Biochemist: The target is the bacterial small ribosomal subunit protein bS18: MAQQRKQQRNNTPKKQEKRYCFFKAYDIEDVDYKDIETLRRFLSSNMKIKPRRKTGLSAKYQRKVAKAIKQARIAGLLGFTAK

The starting antibody Fv, with its heavy chain (HC) and light chain (LC) each numbered sequentially, is: VH: QVQLQQSDAELVKPGASVKISCKASGYRFRRNYIHWAKQKPEQGLEWIGYIQPKTGSPKYNEKFKGKATLTADKSSSTAYMQLNSLTSEDSAVYFCKRNYLGHWGQGTTLTVSS VL: DIQMTQSPASLSVSVGETVTITCRASENLDQGYAWYQQKQGKSPQLLVYAYGEAEDGVPSRFSGSGSGTQYSLKINSLQSEDFGSYYCQHSKKRISTFGGGTRLEIK

Structural biologist: All structures and binding changes here are computed, reflecting how a model judges each interface rather than any measurement.

Biochemist: The first design changes LC Gln31, which rests against target Tyr20, to Phe. What happens?

Structural biologist: Predicted binding is essentially unchanged, so the starting design stays. The ring only grazes target Tyr26, apparently finding no better seat than glutamine.

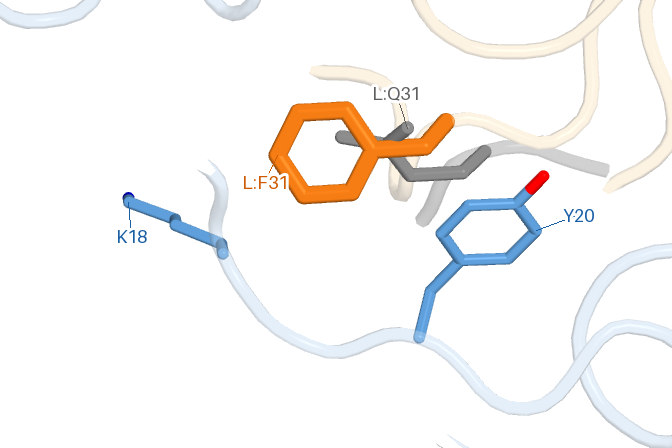
LC Gln31 to Phe near target Lys18 and Tyr20, with the old side chain gray, the new one orange and target residues blue. These views use one predicted model apiece and draw its polar contacts as dashes; only those that persist from model to model count as bonds in the text.

Biochemist: Next come HC Leu101 to Trp and LC Tyr49 to Val. Both old residues lie against target Phe22 and Tyr26, and LC Tyr49 also hydrogen-bonds to target Arg41.

Structural biologist: This is expected to be a weaker binder, and is dropped. Its placement is uncertain, so crowding by tryptophan and a gap left by valine are only possibilities.

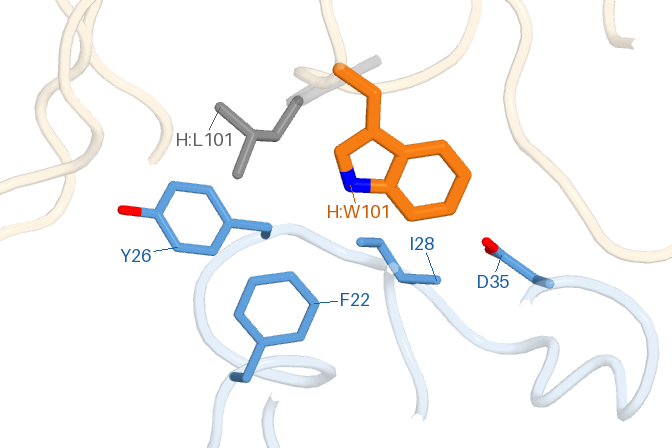
HC Leu101 to Trp, overlaid on the earlier pose, with target Phe22, Tyr26, Ile28 and Asp35.

Biochemist: What about LC Tyr49 to Arg alone, at those same contacts?

Structural biologist: Expected affinity holds level, and the edit is not kept. Arginine still lies against target Phe22 and Tyr26 but puts a positive charge near target Arg41. A new backbone hydrogen bond from LC Arg94 to target Asp27 may compensate.

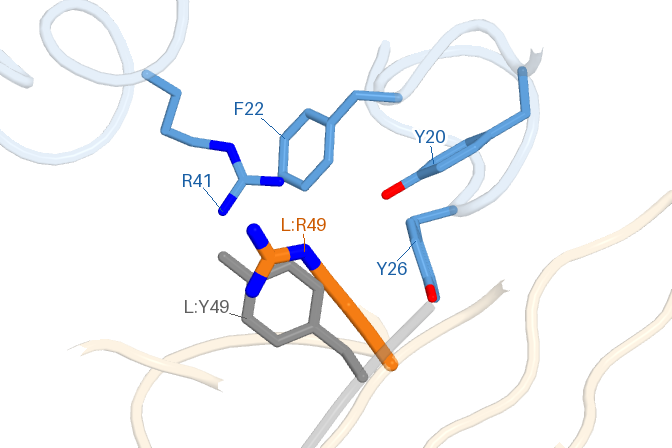
LC Tyr49 to Arg with target Tyr20, Phe22, Tyr26 and Arg41.

Biochemist: Now HC Tyr33 to Phe, with LC Gly32 to Arg. The tyrosine hydrogen-bonds to target Glu29, while the glycine brushes target Ala25 and Tyr26.

Structural biologist: The modelled interface is about as good as before, so neither is adopted. In a shifted pose, phenylalanine meets target Asp27 and Glu29, and arginine meets target Tyr20 and Ala25. That packing may offset the hydrogen bonds to Glu29 lost from HC Tyr33 and HC Gln52.

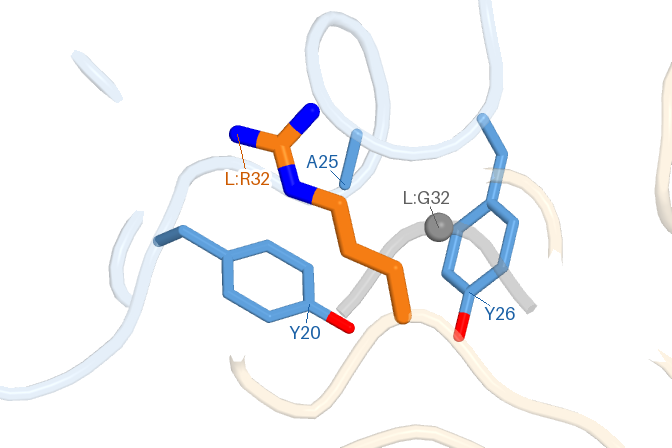
LC Gly32 to Arg with target Tyr20, Ala25 and Tyr26.

Biochemist: And LC Tyr49 to His, again against target Phe22, Tyr26 and Arg41?

Structural biologist: It is predicted to bind more weakly, so tyrosine stays. No reliable pose emerges. Since arginine is tolerated and the valine design also suffers, reach may matter more here than having a ring.

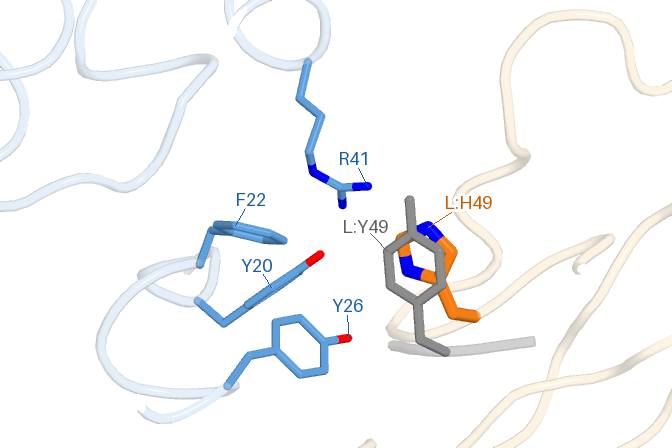
LC Tyr49 to His with target Tyr20, Phe22, Tyr26 and Arg41.

Biochemist: What of HC Tyr27 to Lys plus LC Gln31 to Val? The first skims target Asp32, and the second rests on target Tyr20.

Structural biologist: The pair is expected to reduce affinity and is set aside. Without a dependable pose, the contacts cannot say which edit is responsible.

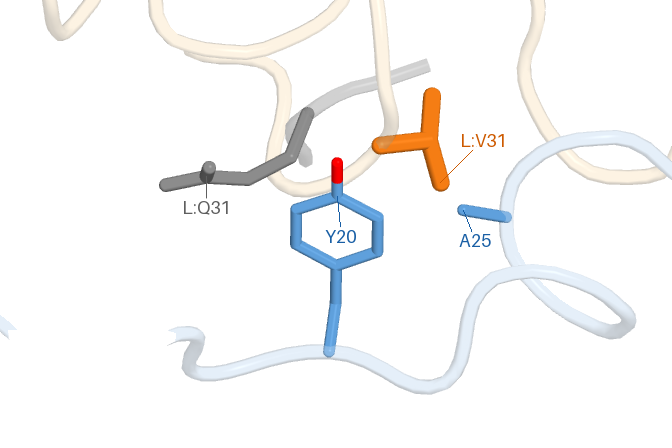
LC Gln31 to Val, overlaid on the earlier pose, with target Tyr20 and Ala25.

Biochemist: Next are HC Arg28 to Thr and HC Arg31 to Ser. Arg28 forms salt bridges with target Asp30 and Asp32 and bonds to the target Val31 backbone. Arg31 leans on target Asp30.

Structural biologist: This is predicted to bind more tightly and becomes the best design so far. The pose shifts, and threonine hydrogen-bonds to target Asp32 through both backbone and side chain, while serine skims target Glu29 and Asp30. Two hydrogen bonds disappear elsewhere. Short polar residues may fit this acidic loop better than flexible arginines, though the edits cannot be separated.

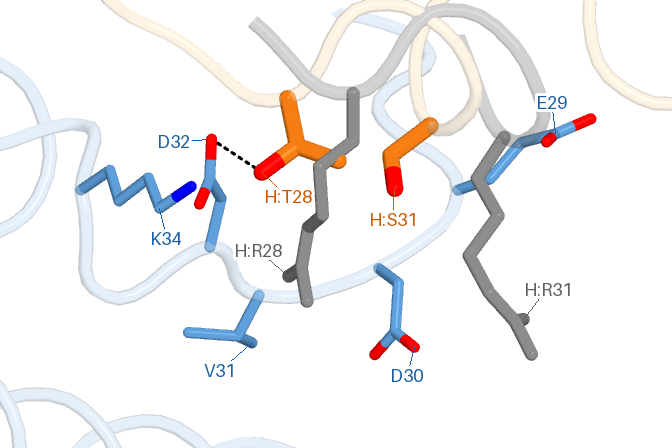
HC Arg28 to Thr and HC Arg31 to Ser with target Glu29, Asp30, Val31, Asp32 and Lys34.

Biochemist: On that background, how about HC Asn32 to Trp and LC Glu53 to Tyr? The asparagine lightly touches target Ile28, and the glutamate target Lys18 and Tyr20.

Structural biologist: The modelled interface deteriorates sharply, and both are discarded. There is no trustworthy pose to inspect. The large rings may not fit, or losing a negative charge near target Lys18 may hurt.

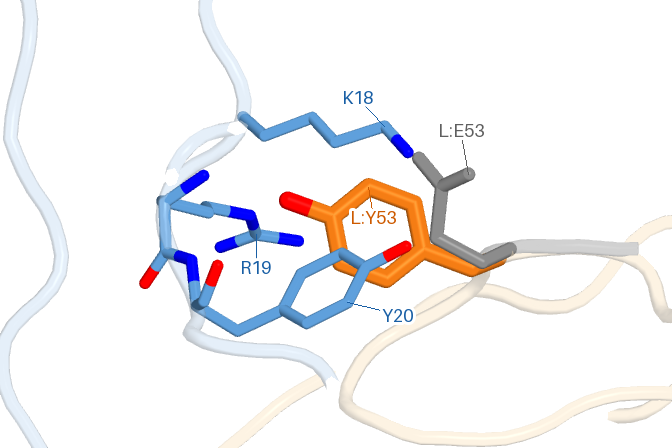
LC Glu53 to Tyr, overlaid on the earlier pose, with target Lys18, Arg19 and Tyr20.

Biochemist: Then HC Leu101 to Pro with LC Gly52 to Leu. HC Leu101 sits against target Tyr26, and the glycine has no lasting contact.

Structural biologist: These are expected to enhance affinity, and both carry forward. Proline keeps the Tyr26 contact, while LC Leu52 makes no consistent one. As the pose moves, HC Asn99 bonds to the target Asp27 backbone and HC Tyr100 meets target Phe22 and Ile28, though a hydrogen bond and a salt bridge go. Either edit might help by restricting its loop's shape.

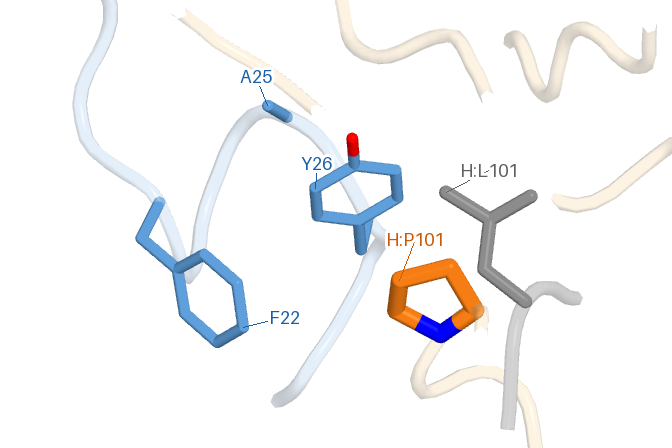
HC Leu101 to Pro with target Phe22, Ala25 and Tyr26.

Biochemist: What about HC Tyr27 to Arg and HC Tyr33 to Asn? The former grazes target Asp32, Lys34 and Asp35, and the latter hydrogen-bonds to target Glu29.

Structural biologist: This is expected to be a much weaker binder, so both tyrosines stay. Arginine lands on target Tyr33, and asparagine only brushes target Asp27. LC Arg94 regains a salt bridge to that aspartate, but the shifted pose breaks HC Thr28's bonds to target Asp32 and HC Arg98's salt bridge to target Asp35, probably the greater cost.

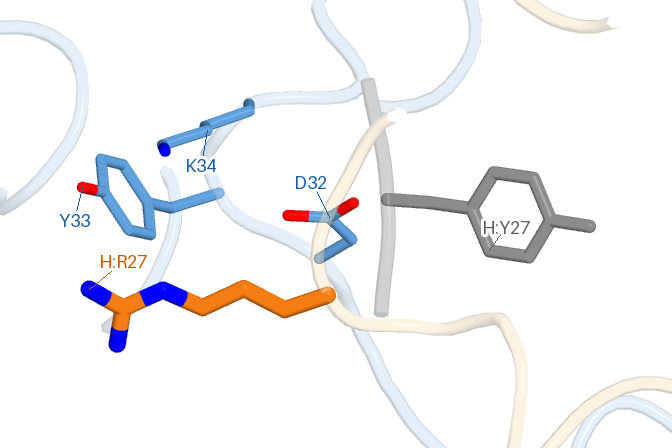
HC Tyr27 to Arg, with the old binder overlaid on the new pose, beside target Asp32, Tyr33 and Lys34.

Biochemist: And HC Asn32 to Gln alone, where asparagine just reaches target Ile28?

Structural biologist: The modelled interface improves, making this the best design so far. Glutamine settles against Ile28, plausibly because its extra methylene adds reach without tryptophan's bulk. With the pose adjusted, HC Asn99 replaces HC Tyr100 against Ile28, and HC Ser31 meets target Asp32.

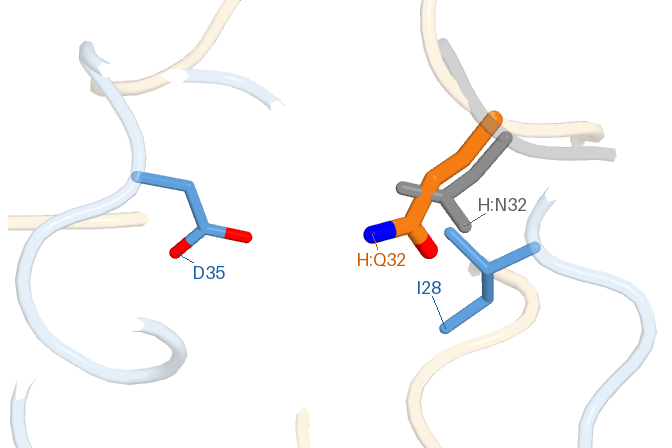
HC Asn32 to Gln with target Ile28 and Asp35.

Biochemist: Next is LC Gly32 to Leu. The glycine shares a backbone hydrogen bond with target Ala25.

Structural biologist: Predicted affinity hardly moves, and glycine stays. Leucine finds no stable contact. HC Tyr100 gains packing on target Tyr26, perhaps balancing losses at target Ala25, Glu37 and Arg41.

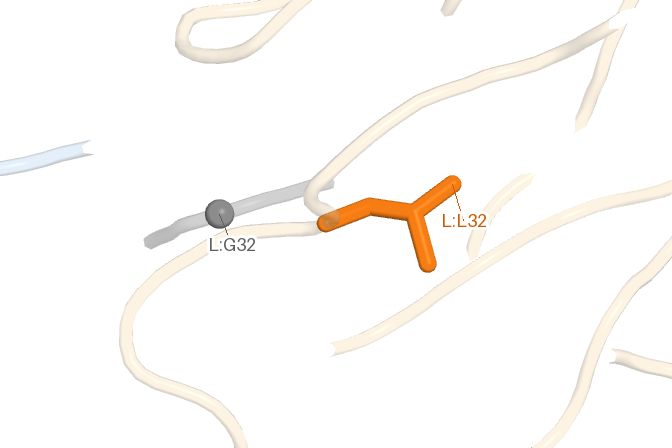
LC Gly32 to Leu, with the old binder overlaid on the new pose and no target residue near enough to draw.

Biochemist: How about HC Ser31 to Asp with LC Asp30 to Glu? The serine touches and hydrogen-bonds to target Asp32, while LC Asp30 skims target Tyr20.

Structural biologist: That design is predicted to bind far more weakly and is not kept. The pose changes, and neither new residue holds a contact. Repulsion between HC Asp31 and target Asp30 and Asp32 is plausible, although the LC edit may contribute.

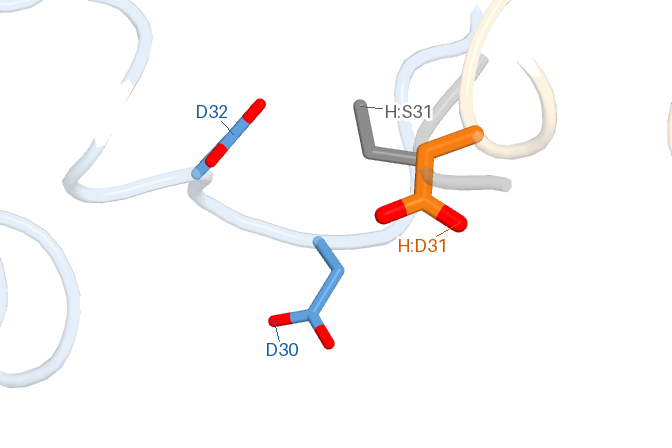
HC Ser31 to Asp with target Asp30 and Asp32.

Biochemist: Now HC Asn99 to Gln and HC Tyr100 to Ala. The asparagine bonds to the target Tyr26 backbone and touches target Ile28. The tyrosine lies against target Phe22 and Arg41, hydrogen-bonding to the latter.

Structural biologist: It is expected to be a stronger binder, and both edits are retained. Glutamine keeps the backbone bond, while alanine just grazes target Phe22 and Ile28. HC Pro101 now meets Phe22, HC Ser31 meets target Asp30, and the LC Lys93 backbone bonds to target Asp27. Removing the ring may let the loops reseat, but neither edit is tested alone.

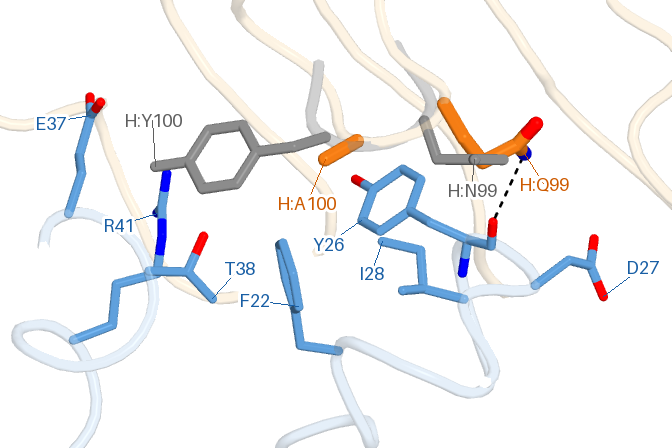
HC Asn99 to Gln and HC Tyr100 to Ala with target Phe22, Tyr26, Asp27, Ile28, Glu37, Thr38 and Arg41.

Biochemist: What about HC Tyr33 to Lys with LC Gly32 to Leu? The tyrosine now lacks a regular contact, and the glycine brushes target Ala25 and Tyr26.

Structural biologist: Together they are expected to reduce affinity, and are dropped. Leucine skims target Ala25. Lysine forms a salt bridge with target Asp27, but LC Lys93 and Arg94 each lose a hydrogen bond to that residue, and HC Ser31 loses one to target Asp32. Leucine's earlier neutrality points toward lysine, though the background differs.

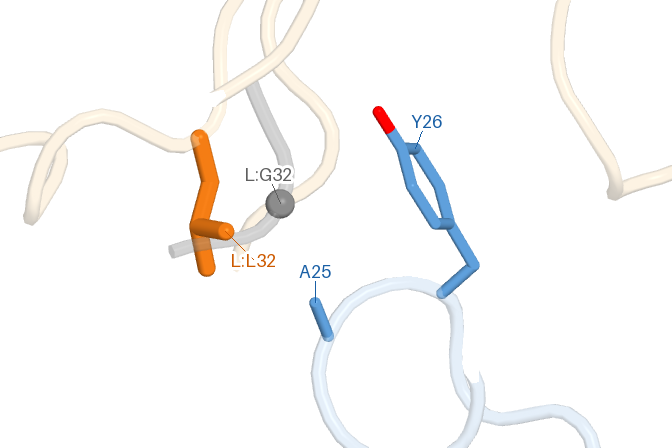
LC Gly32 to Leu with target Ala25 and Tyr26.

Biochemist: Which design is best overall?

Structural biologist: The one carrying HC Thr28, Ser31, Gln32, Gln99, Ala100 and Pro101, plus LC Leu52. It is predicted to bind far more tightly than the start, with moderate confidence in its interface.

Its sequence is: VH: QVQLQQSDAELVKPGASVKISCKASGYTFRSQYIHWAKQKPEQGLEWIGYIQPKTGSPKYNEKFKGKATLTADKSSSTAYMQLNSLTSEDSAVYFCKRQAPGHWGQGTTLTVSS VL: DIQMTQSPASLSVSVGETVTITCRASENLDQGYAWYQQKQGKSPQLLVYAYLEAEDGVPSRFSGSGSGTQYSLKINSLQSEDFGSYYCQHSKKRISTFGGGTRLEIK

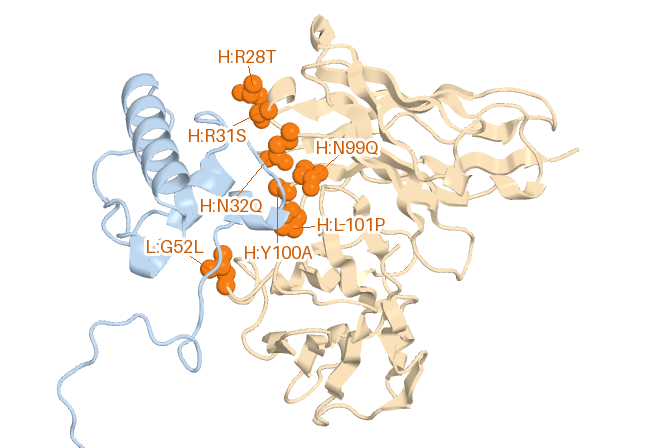
The final complex, with the target pale blue, the binder pale orange and side chains differing from the start as orange spheres.

Biochemist: So what does this target want from a binder?

Structural biologist: The predictions favor covering target Tyr20, Phe22 and Tyr26 with compact HC Pro101 and LC Ala50, alongside LC Gln31, Tyr49 and Tyr51. LC position 49 seems to need a long side chain, and tyrosine there joins LC Glu55 in holding target Arg41. Glutamine suits HC positions 32 and 99, the latter paired with a small residue at 100.

Along the target's acidic stretch, they favor short hydroxyl side chains at HC 28 and 31 for target Asp32. Positive partners lie around them: LC Arg94 for target Glu29, HC Lys54 for target Asp30 and HC Arg98 for target Asp35.

They disfavor histidine at LC 49 and, judging only from paired edits, an acid at HC 31, tryptophan at HC 32 or 101, and lysine or arginine replacing HC Tyr27. Adding positive charge near an acidic loop is not enough, since a new salt bridge can come at the cost of established hydrogen bonds.